The target is an NlpC/P60 domain-containing protein from Alphaproteobacteria, possibly a single domain of it: MNLPNGPSRDQIVAAARTWLGTPYVHQASAKGAGTDCLGLVRGLWRELYGAEPEVPPPYTPDWIERHGDERLIGAANRWMVARTDGALLPGDVVLFRIMPGGPAKHMGVLTGDDRFIHAYAGRSVCESWLSRWWKARIAGLYVFPGVQ

The starting design is a 93-residue minibinder: MNEFEFSHKIIELLEDPEADDVLYDLLLKNKSKSKEDIIKEVKKAKKKEKSSKVKKAYAELIEILENSDGKIKDVADGDAGPFSEERLEYLKQ

Predicted structure:
């Protein structure tokens, strides 16, 4: 609940930076201890708003693939504001579709200057260049609610 | 190196903005060629390149290609590399 005093873009980026170095742990969402890409965004949501917008379904190893032909995009559409102008603004959430024809299943938080923070398998939470490889795979851009 | 490590290294070459600017088009244009033909094309591009950073990225790409049986097409087209949660789960086994 963050009505008239929603987060600034600087606050969102600063919160995301506190997760840098968090180890990659599939289906976790614990700053410093472990997270995956969804867990990072869920963790930021908790920090910014005090709660998560919805409870994920019970644990399954393939939650996103089995239940979301586009379940990640669906969740983002329910809880965030989709951008239609293609702008890449710091503090926005970016969703990626890695495999053509597959569902969107990776995400990160834009930090400005064509960079983003994400939980990257084989590494810890890190800040990466939003390369042409990544840009070609953008499936959606989303604004946290009430962003100033 | 295995196919996941290969994909990882290729994607990481593009994390440098100058390398990203030039290498991505080269990889897409040549993705269906043999490894030997891709290496030939990268060497030609490297010879013409004036930026020392980009020359270094080309040299690293050549080294990756020479030391792996990985395919550029798999990186360019598929769910290759470190971002597939299923592939990560597979690698943990």
């Amino acid at each position: 609940m963050n009505l008239p005093n929603g987060p600034s873009r600087d606050q969102i980026v600063a919160a995301a930076r506190t997760w840098l170095g968090t180890p990659y742990v599939h289906q976790a969402s614990a700053k410093g201890a472990g997270t995956d890409c969804l867990g990072l965004v869920r963790g930021l949501w908790r920090e910014l708003y005090g709660a998560e917008p919805e409870v994920p379904p019970p644990y399954t190893p393939d939650w996103i693939e089995r239940h979301g032909d586009e379940r990640l995009i669906g969740a983002a559409n329910r809880w965030m504001v989709a951008r239609t102008d293609g702008a890449l603004l710091p503090g926005d959430v970016v969703l990626f579709r890695i495999m053509p024809g597959g569902p969107a299943k990776h995400m990160g938080v834009l930090t400005g200057d064509d960079r983003f923070i994400h939980a990257y398998a084989g590494r810890s939470v890190c800040e990466s260049w939003l390369s042409r490889w990544w840009k070609a795979r953008i499936a959606g851009l989303y604004v946290f609610p009430g962003v100033q | 190196m295995n196919e996941f490590e290969f994909s990882h290294k290729i994607i990481e070459l593009l994390e440098d903005p100058e390398a990203d600017d030039v290498l991505y088009d080269l990889l897409l244009k040549n993705k269906s060629k043999s490894k030997e033909d891709i290496i030939k094309e990268v060497k030609k591009a490297k010879k013409k390149e004036k930026s020392s950073k980009v020359k270094k990225a080309y040299a690293e790409l050549i080294e990756i290609l020479e030391n792996s049986d990985g395919k550029i097409k798999d990186v360019a087209d598929g769910d290759a590399g470190p971002f597939s949660e299923e592939r990560l789960e597979y690698l943990k086994q």

The site combines aromatic and positively charged side chains. The binder's first two helices and the loop between them meet target W129, W133 and Y120, and their acidic residues pair with target R123 and R132. Binder helix 5 makes backbone hydrogen bonds to target W133 and R137.

All structures and effects on binding described here are computed predictions, not measurements. Each round makes one change to the parent, meaning the best design so far.

## Round 1: D21P

Binder D21, in helix 2, makes a backbone hydrogen bond to target R132. With D21P, the design is a far poorer predicted binder, and the starting design remains the parent. The variant cannot be placed reliably on the target. Proline restricts the backbone and removes a negative charge near R132, and either effect could be responsible.

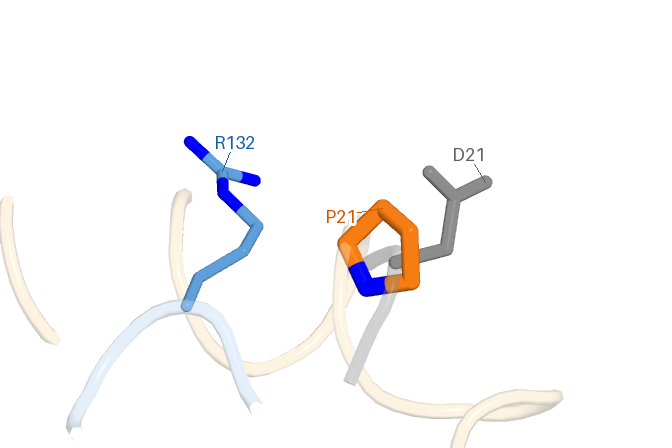
D21P beside target R132, with the variant laid onto the parent's pose, the old side chain in gray, the new one in orange and the target in blue. These views use one predicted model apiece and draw its polar contacts as dashes; only those that persist from model to model count as bonds in the text.

## Round 2: D20S

D20S shortens a helix 2 residue that hydrogen-bonds to target W129 and the backbone of R132, while lying against W129, S131 and R132. The modelled interaction gets weaker, so the change is dropped. S20 only grazes S131, and the binder shifts, picking up contacts elsewhere with target W134 and R132. These apparently do not make up for the aspartate's hydrogen bonds.

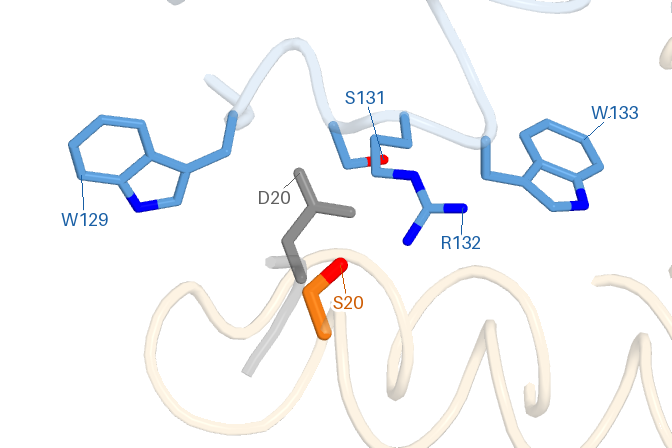
D20S with target W129, S131, R132 and W133.

## Round 3: V75E

In helix 5, the backbone of binder V75 hydrogen-bonds to target W133. V75E gives a poorer predicted binder and is not kept. The pose moves and E75 finds no lasting partner, although binder I11 gains contact with target W134. A charged side chain probably suits the surroundings of W133 less well than a compact hydrophobic one.

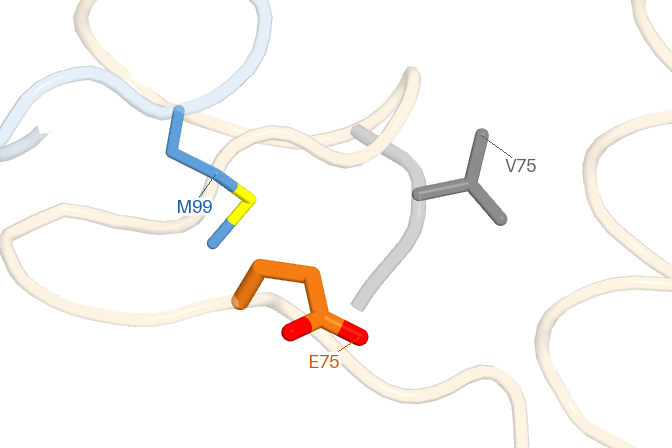
V75E near target M99, with the old binder laid onto the new pose.

## Round 4: D16N

Binder D16 lies in the loop between helices 1 and 2 and has no steady contact with the target. D16N removes its charge while keeping its size. The modelled interaction gets stronger, and this variant becomes the parent.

N16 itself only brushes target W129, but the binder settles into a different pose. Its I11 and E15 now rest against target W134, and E15 also hydrogen-bonds to that residue. The benefit may therefore be indirect: one less charge in an acidic loop could let its neighbours fit better.

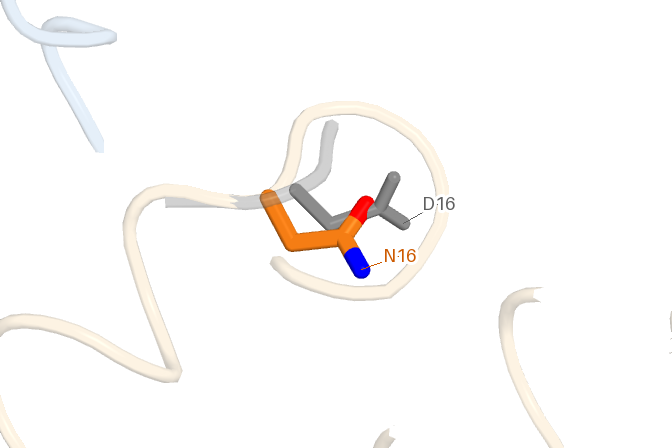
D16N, with no target residue close enough to be drawn.

## Round 5: Y24F

The ring of binder Y24, in helix 2, lies against target R132 and W133, and Y24F removes its hydroxyl. Predicted binding is about the same, and the parent keeps tyrosine. F24 holds both contacts, though the pose shifts and binder D79 leaves target M99. This suggests that the ring does the work and the hydroxyl adds little.

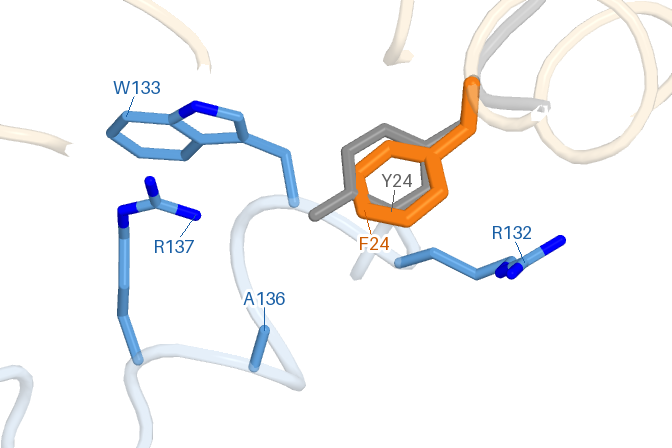
Y24F with target R132, W133, A136 and R137.

## Round 6: P17W

P17W puts a large aromatic side chain in place of the loop proline that rests on target W129. The result is a much poorer predicted binder, and it is set aside. W17 still meets W129, but the binder moves, bringing its F83 to target Y120 and taking its D79 off target M99. These contacts hardly explain so large a loss. Proline may be needed to hold the loop in shape.

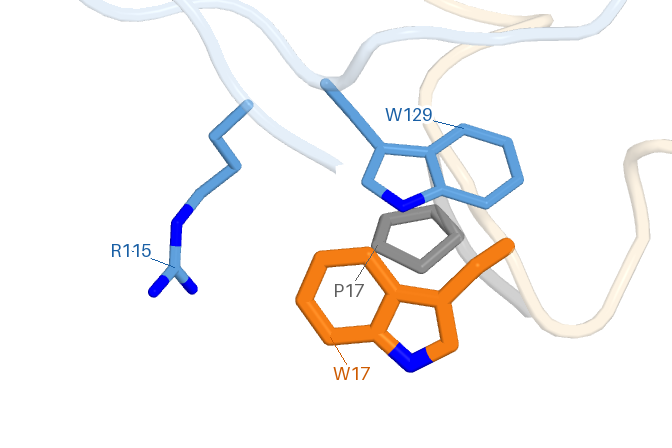
P17W with target R115 and W129.

## Round 7: D20Y

D20Y replaces the aspartate that is hydrogen-bonded to target W129 and the R132 backbone. The modelled interaction becomes far weaker, and D20 stays. No dependable arrangement of the complex emerges, so there are no new contacts to read. Tyrosine is probably too bulky for this position and, like serine, cannot reproduce the carboxylate's hydrogen bonds.

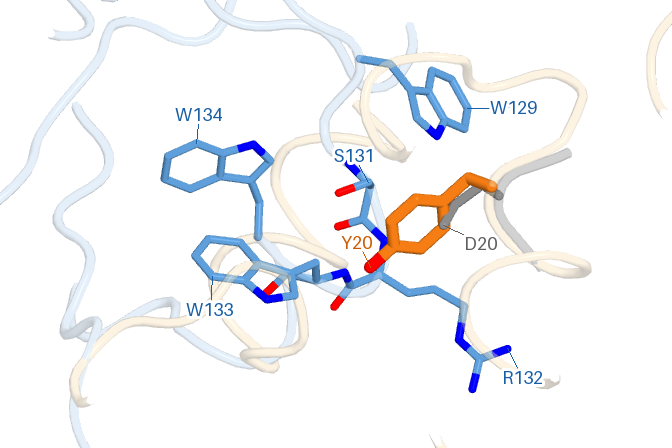
D20Y laid onto the parent's pose, with target W129, S131, R132, W133 and W134.

## Round 8: H8F

In the current parent, H8 of helix 1 sits against target Y120 and R123. H8F leaves the modelled interaction essentially unchanged and is not adopted. F8 touches the same two residues. Elsewhere, binder F83 reaches Y120, while binder K9 and R87 come close to the similarly charged R123. Either flat ring seems able to fill position 8.

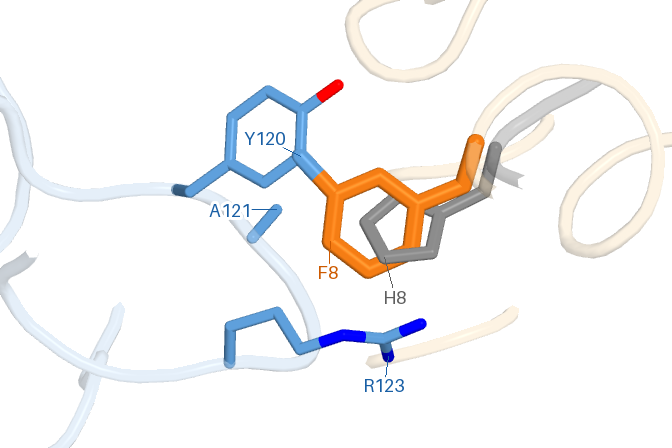
H8F with target Y120, A121 and R123.

## Round 9: H8K

H8K exchanges the same histidine, beside target Y120 and R123, for a flexible, positively charged side chain. Predicted binding falls sharply, and the parent retains H8. The variant has no trustworthy placement on the target. Since phenylalanine is tolerated, the likely causes are the loss of a ring next to Y120 and repulsion from R123.

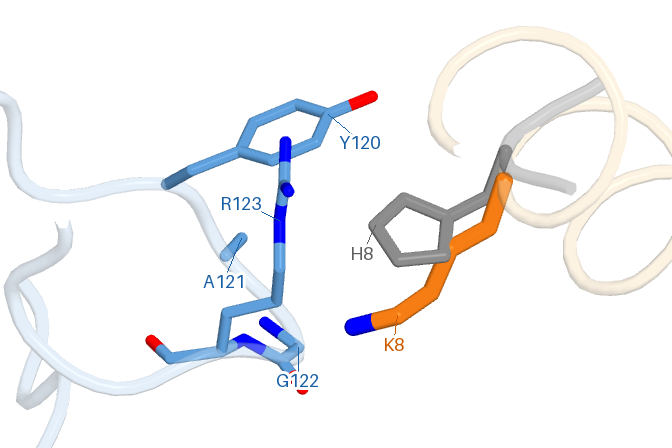
H8K laid onto the parent's pose, with target Y120, A121, G122 and R123.

## Round 10: D20S

D20S is now made in the parent carrying N16, where D20 still touches target S131 and hydrogen-bonds to W129 and the R132 backbone. As in round 2, the variant is a poorer predicted binder and is dropped.

S20 lies against W129 but makes neither hydrogen bond. Binder E5 gains a salt bridge to target R123 and binder F83 meets target W134, while binder D79 loses target M99. The same outcome in two backgrounds supports the idea that the aspartate's hydrogen bonds matter.

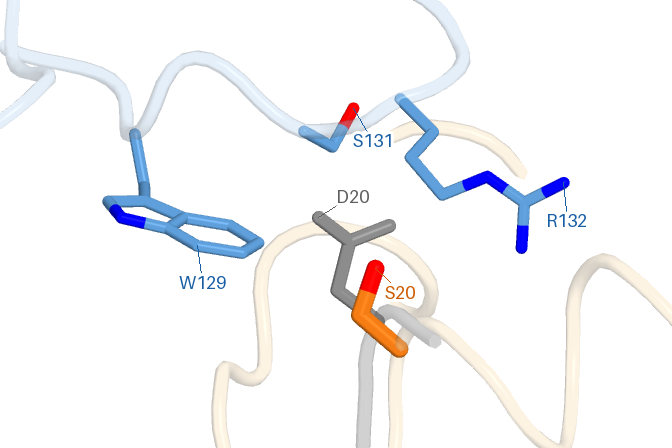
D20S with target W129, S131 and R132.

## Round 11: A76F

Binder A76, in helix 5, engages the target through a backbone hydrogen bond to R137. A76F adds a phenyl ring to its small side chain. This variant is a better predicted binder and takes over as the parent, now D16N+A76F.

F76 keeps the backbone bond and lays its ring against target W133, which binder V75 now also presses against. Farther away, salt bridges form between binder D79 and target K105, and between binder R87 and target E65. Fuller burial of W133 is a plausible reason for the gain, and the new charge pairs may contribute.

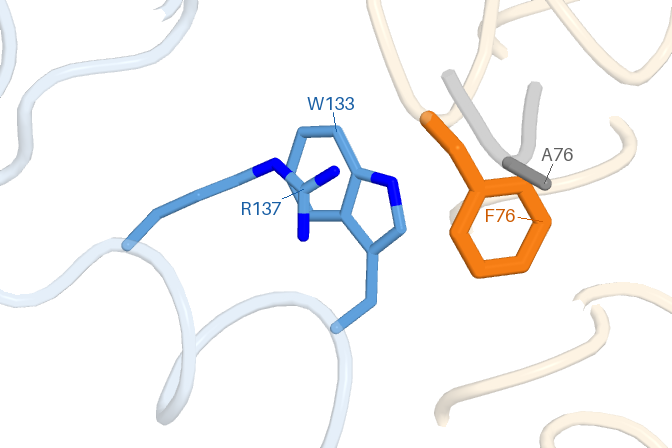
A76F with target W133 and R137.

## Round 12: D25Y

Binder D25, in helix 2, forms a salt bridge with target R132. D25Y makes the modelled interaction much weaker and is rejected. The position of the binder on the target becomes uncertain. A neutral ring cannot replace the charge pair, which suggests that R132 needs an acidic partner here.

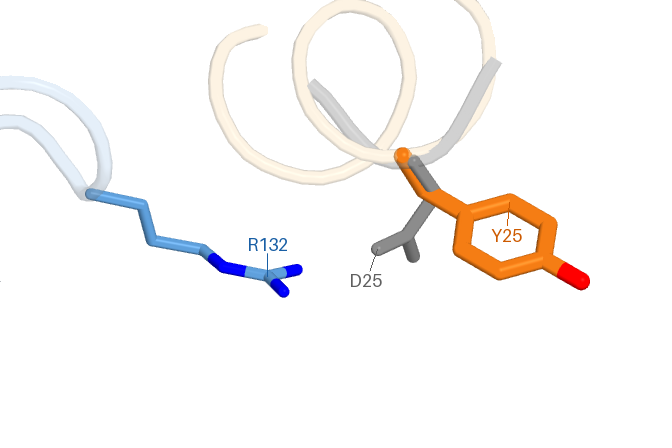
D25Y laid onto the parent's pose, beside target R132.

## Round 13: P17L

P17L swaps the proline against target W129 for a branched hydrophobic residue. The design is a far poorer predicted binder, so P17 remains.

L17 still touches W129, and binder H8 gains a hydrogen bond to target Y120. However, binder E15 loses its salt bridge to target R123, and binder D20 its hydrogen bond to W129. Both leucine and tryptophan preserve the contact at position 17, so proline's value probably lies in shaping the backbone that positions its neighbours.

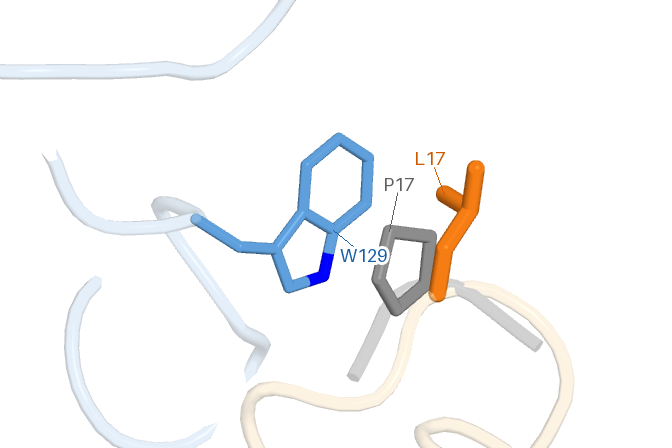
P17L beside target W129.

## Round 14: Y24E

Y24E places an acid where the binder's tyrosine ring covers target R132 and W133. A large drop in predicted binding follows, and the change is discarded. No reliable bound structure is obtained. Glutamate could in principle pair with R132, but it offers no flat surface to the arginine or the tryptophan. Together with Y24F, this points to a need for the ring.

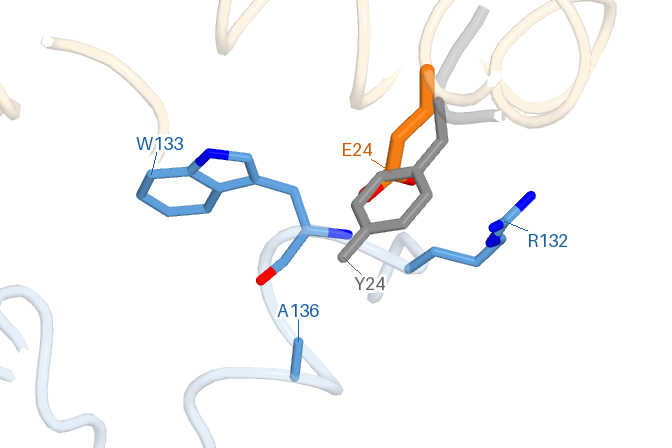
Y24E laid onto the parent's pose, with target R132, W133 and A136.

## Round 15: D77T

Binder D77, in helix 5, makes only glancing contact with target M99 and P100. With D77T, the modelled interaction holds about level, and the parent stands. T77 skims the same residues, so this position probably lies too near the edge of the interface for the change to matter much.

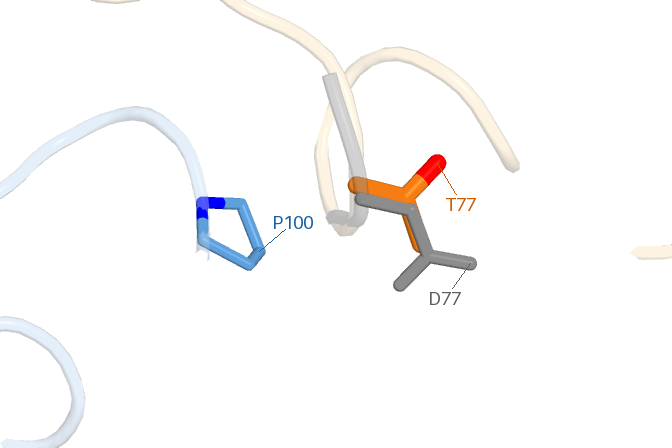
D77T near target P100.

## The resulting design

The best design is D16N+A76F, a far better predicted binder than the start, with a confidently modelled interface.

Its sequence is: MNEFEFSHKIIELLENPEADDVLYDLLLKNKSKSKEDIIKEVKKAKKKEKSSKVKKAYAELIEILENSDGKIKDVFDGDAGPFSEERLEYLKQ

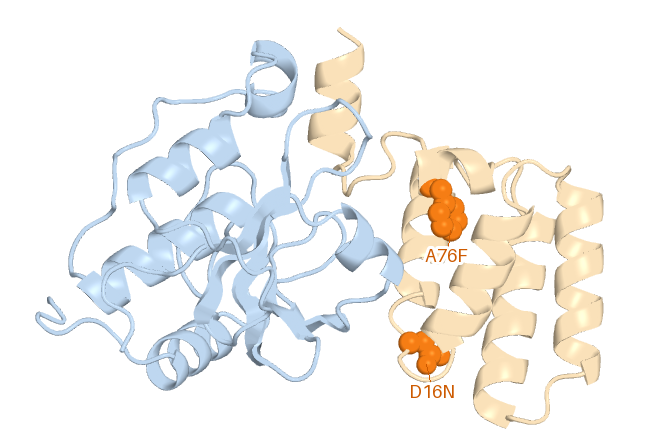
The whole final complex, with the target in pale blue, the binder in pale orange and the side chains changed by D16N+A76F as orange spheres.

## What this target wants

The predictions favor hydrophobic cover for target W133, supplied by binder I11, L14, Y24, V75 and F76. Position 24 does well with either tyrosine or phenylalanine, and position 76 does better with phenylalanine than with alanine. A ring also suits position 8, beside target Y120, where histidine and phenylalanine perform alike.

Around this core, they favor acids facing the target's arginines: binder E12 and E15 at R123, and binder D21 and D25 at R132. Position 20 needs aspartate, apparently for its hydrogen bonds, and the preceding loop does best with neutral N16 and rigid P17. Binder D79, P82, F83, R87, Y90 and L91 extend the interface toward target T60 to E65, K105 and H106. Like I11, E12, L14 and E15, they are never varied, so their importance rests on contacts alone.

The predictions disfavor glutamate at binder positions 24 and 75, lysine at 8, proline at 21, and the replacements tried for P17, D20 and D25. Added bulk helps at position 76, where it covers W133 and preserves the existing hydrogen bond, but it weakens predicted binding where it displaces the loop proline or a well-paired aspartate.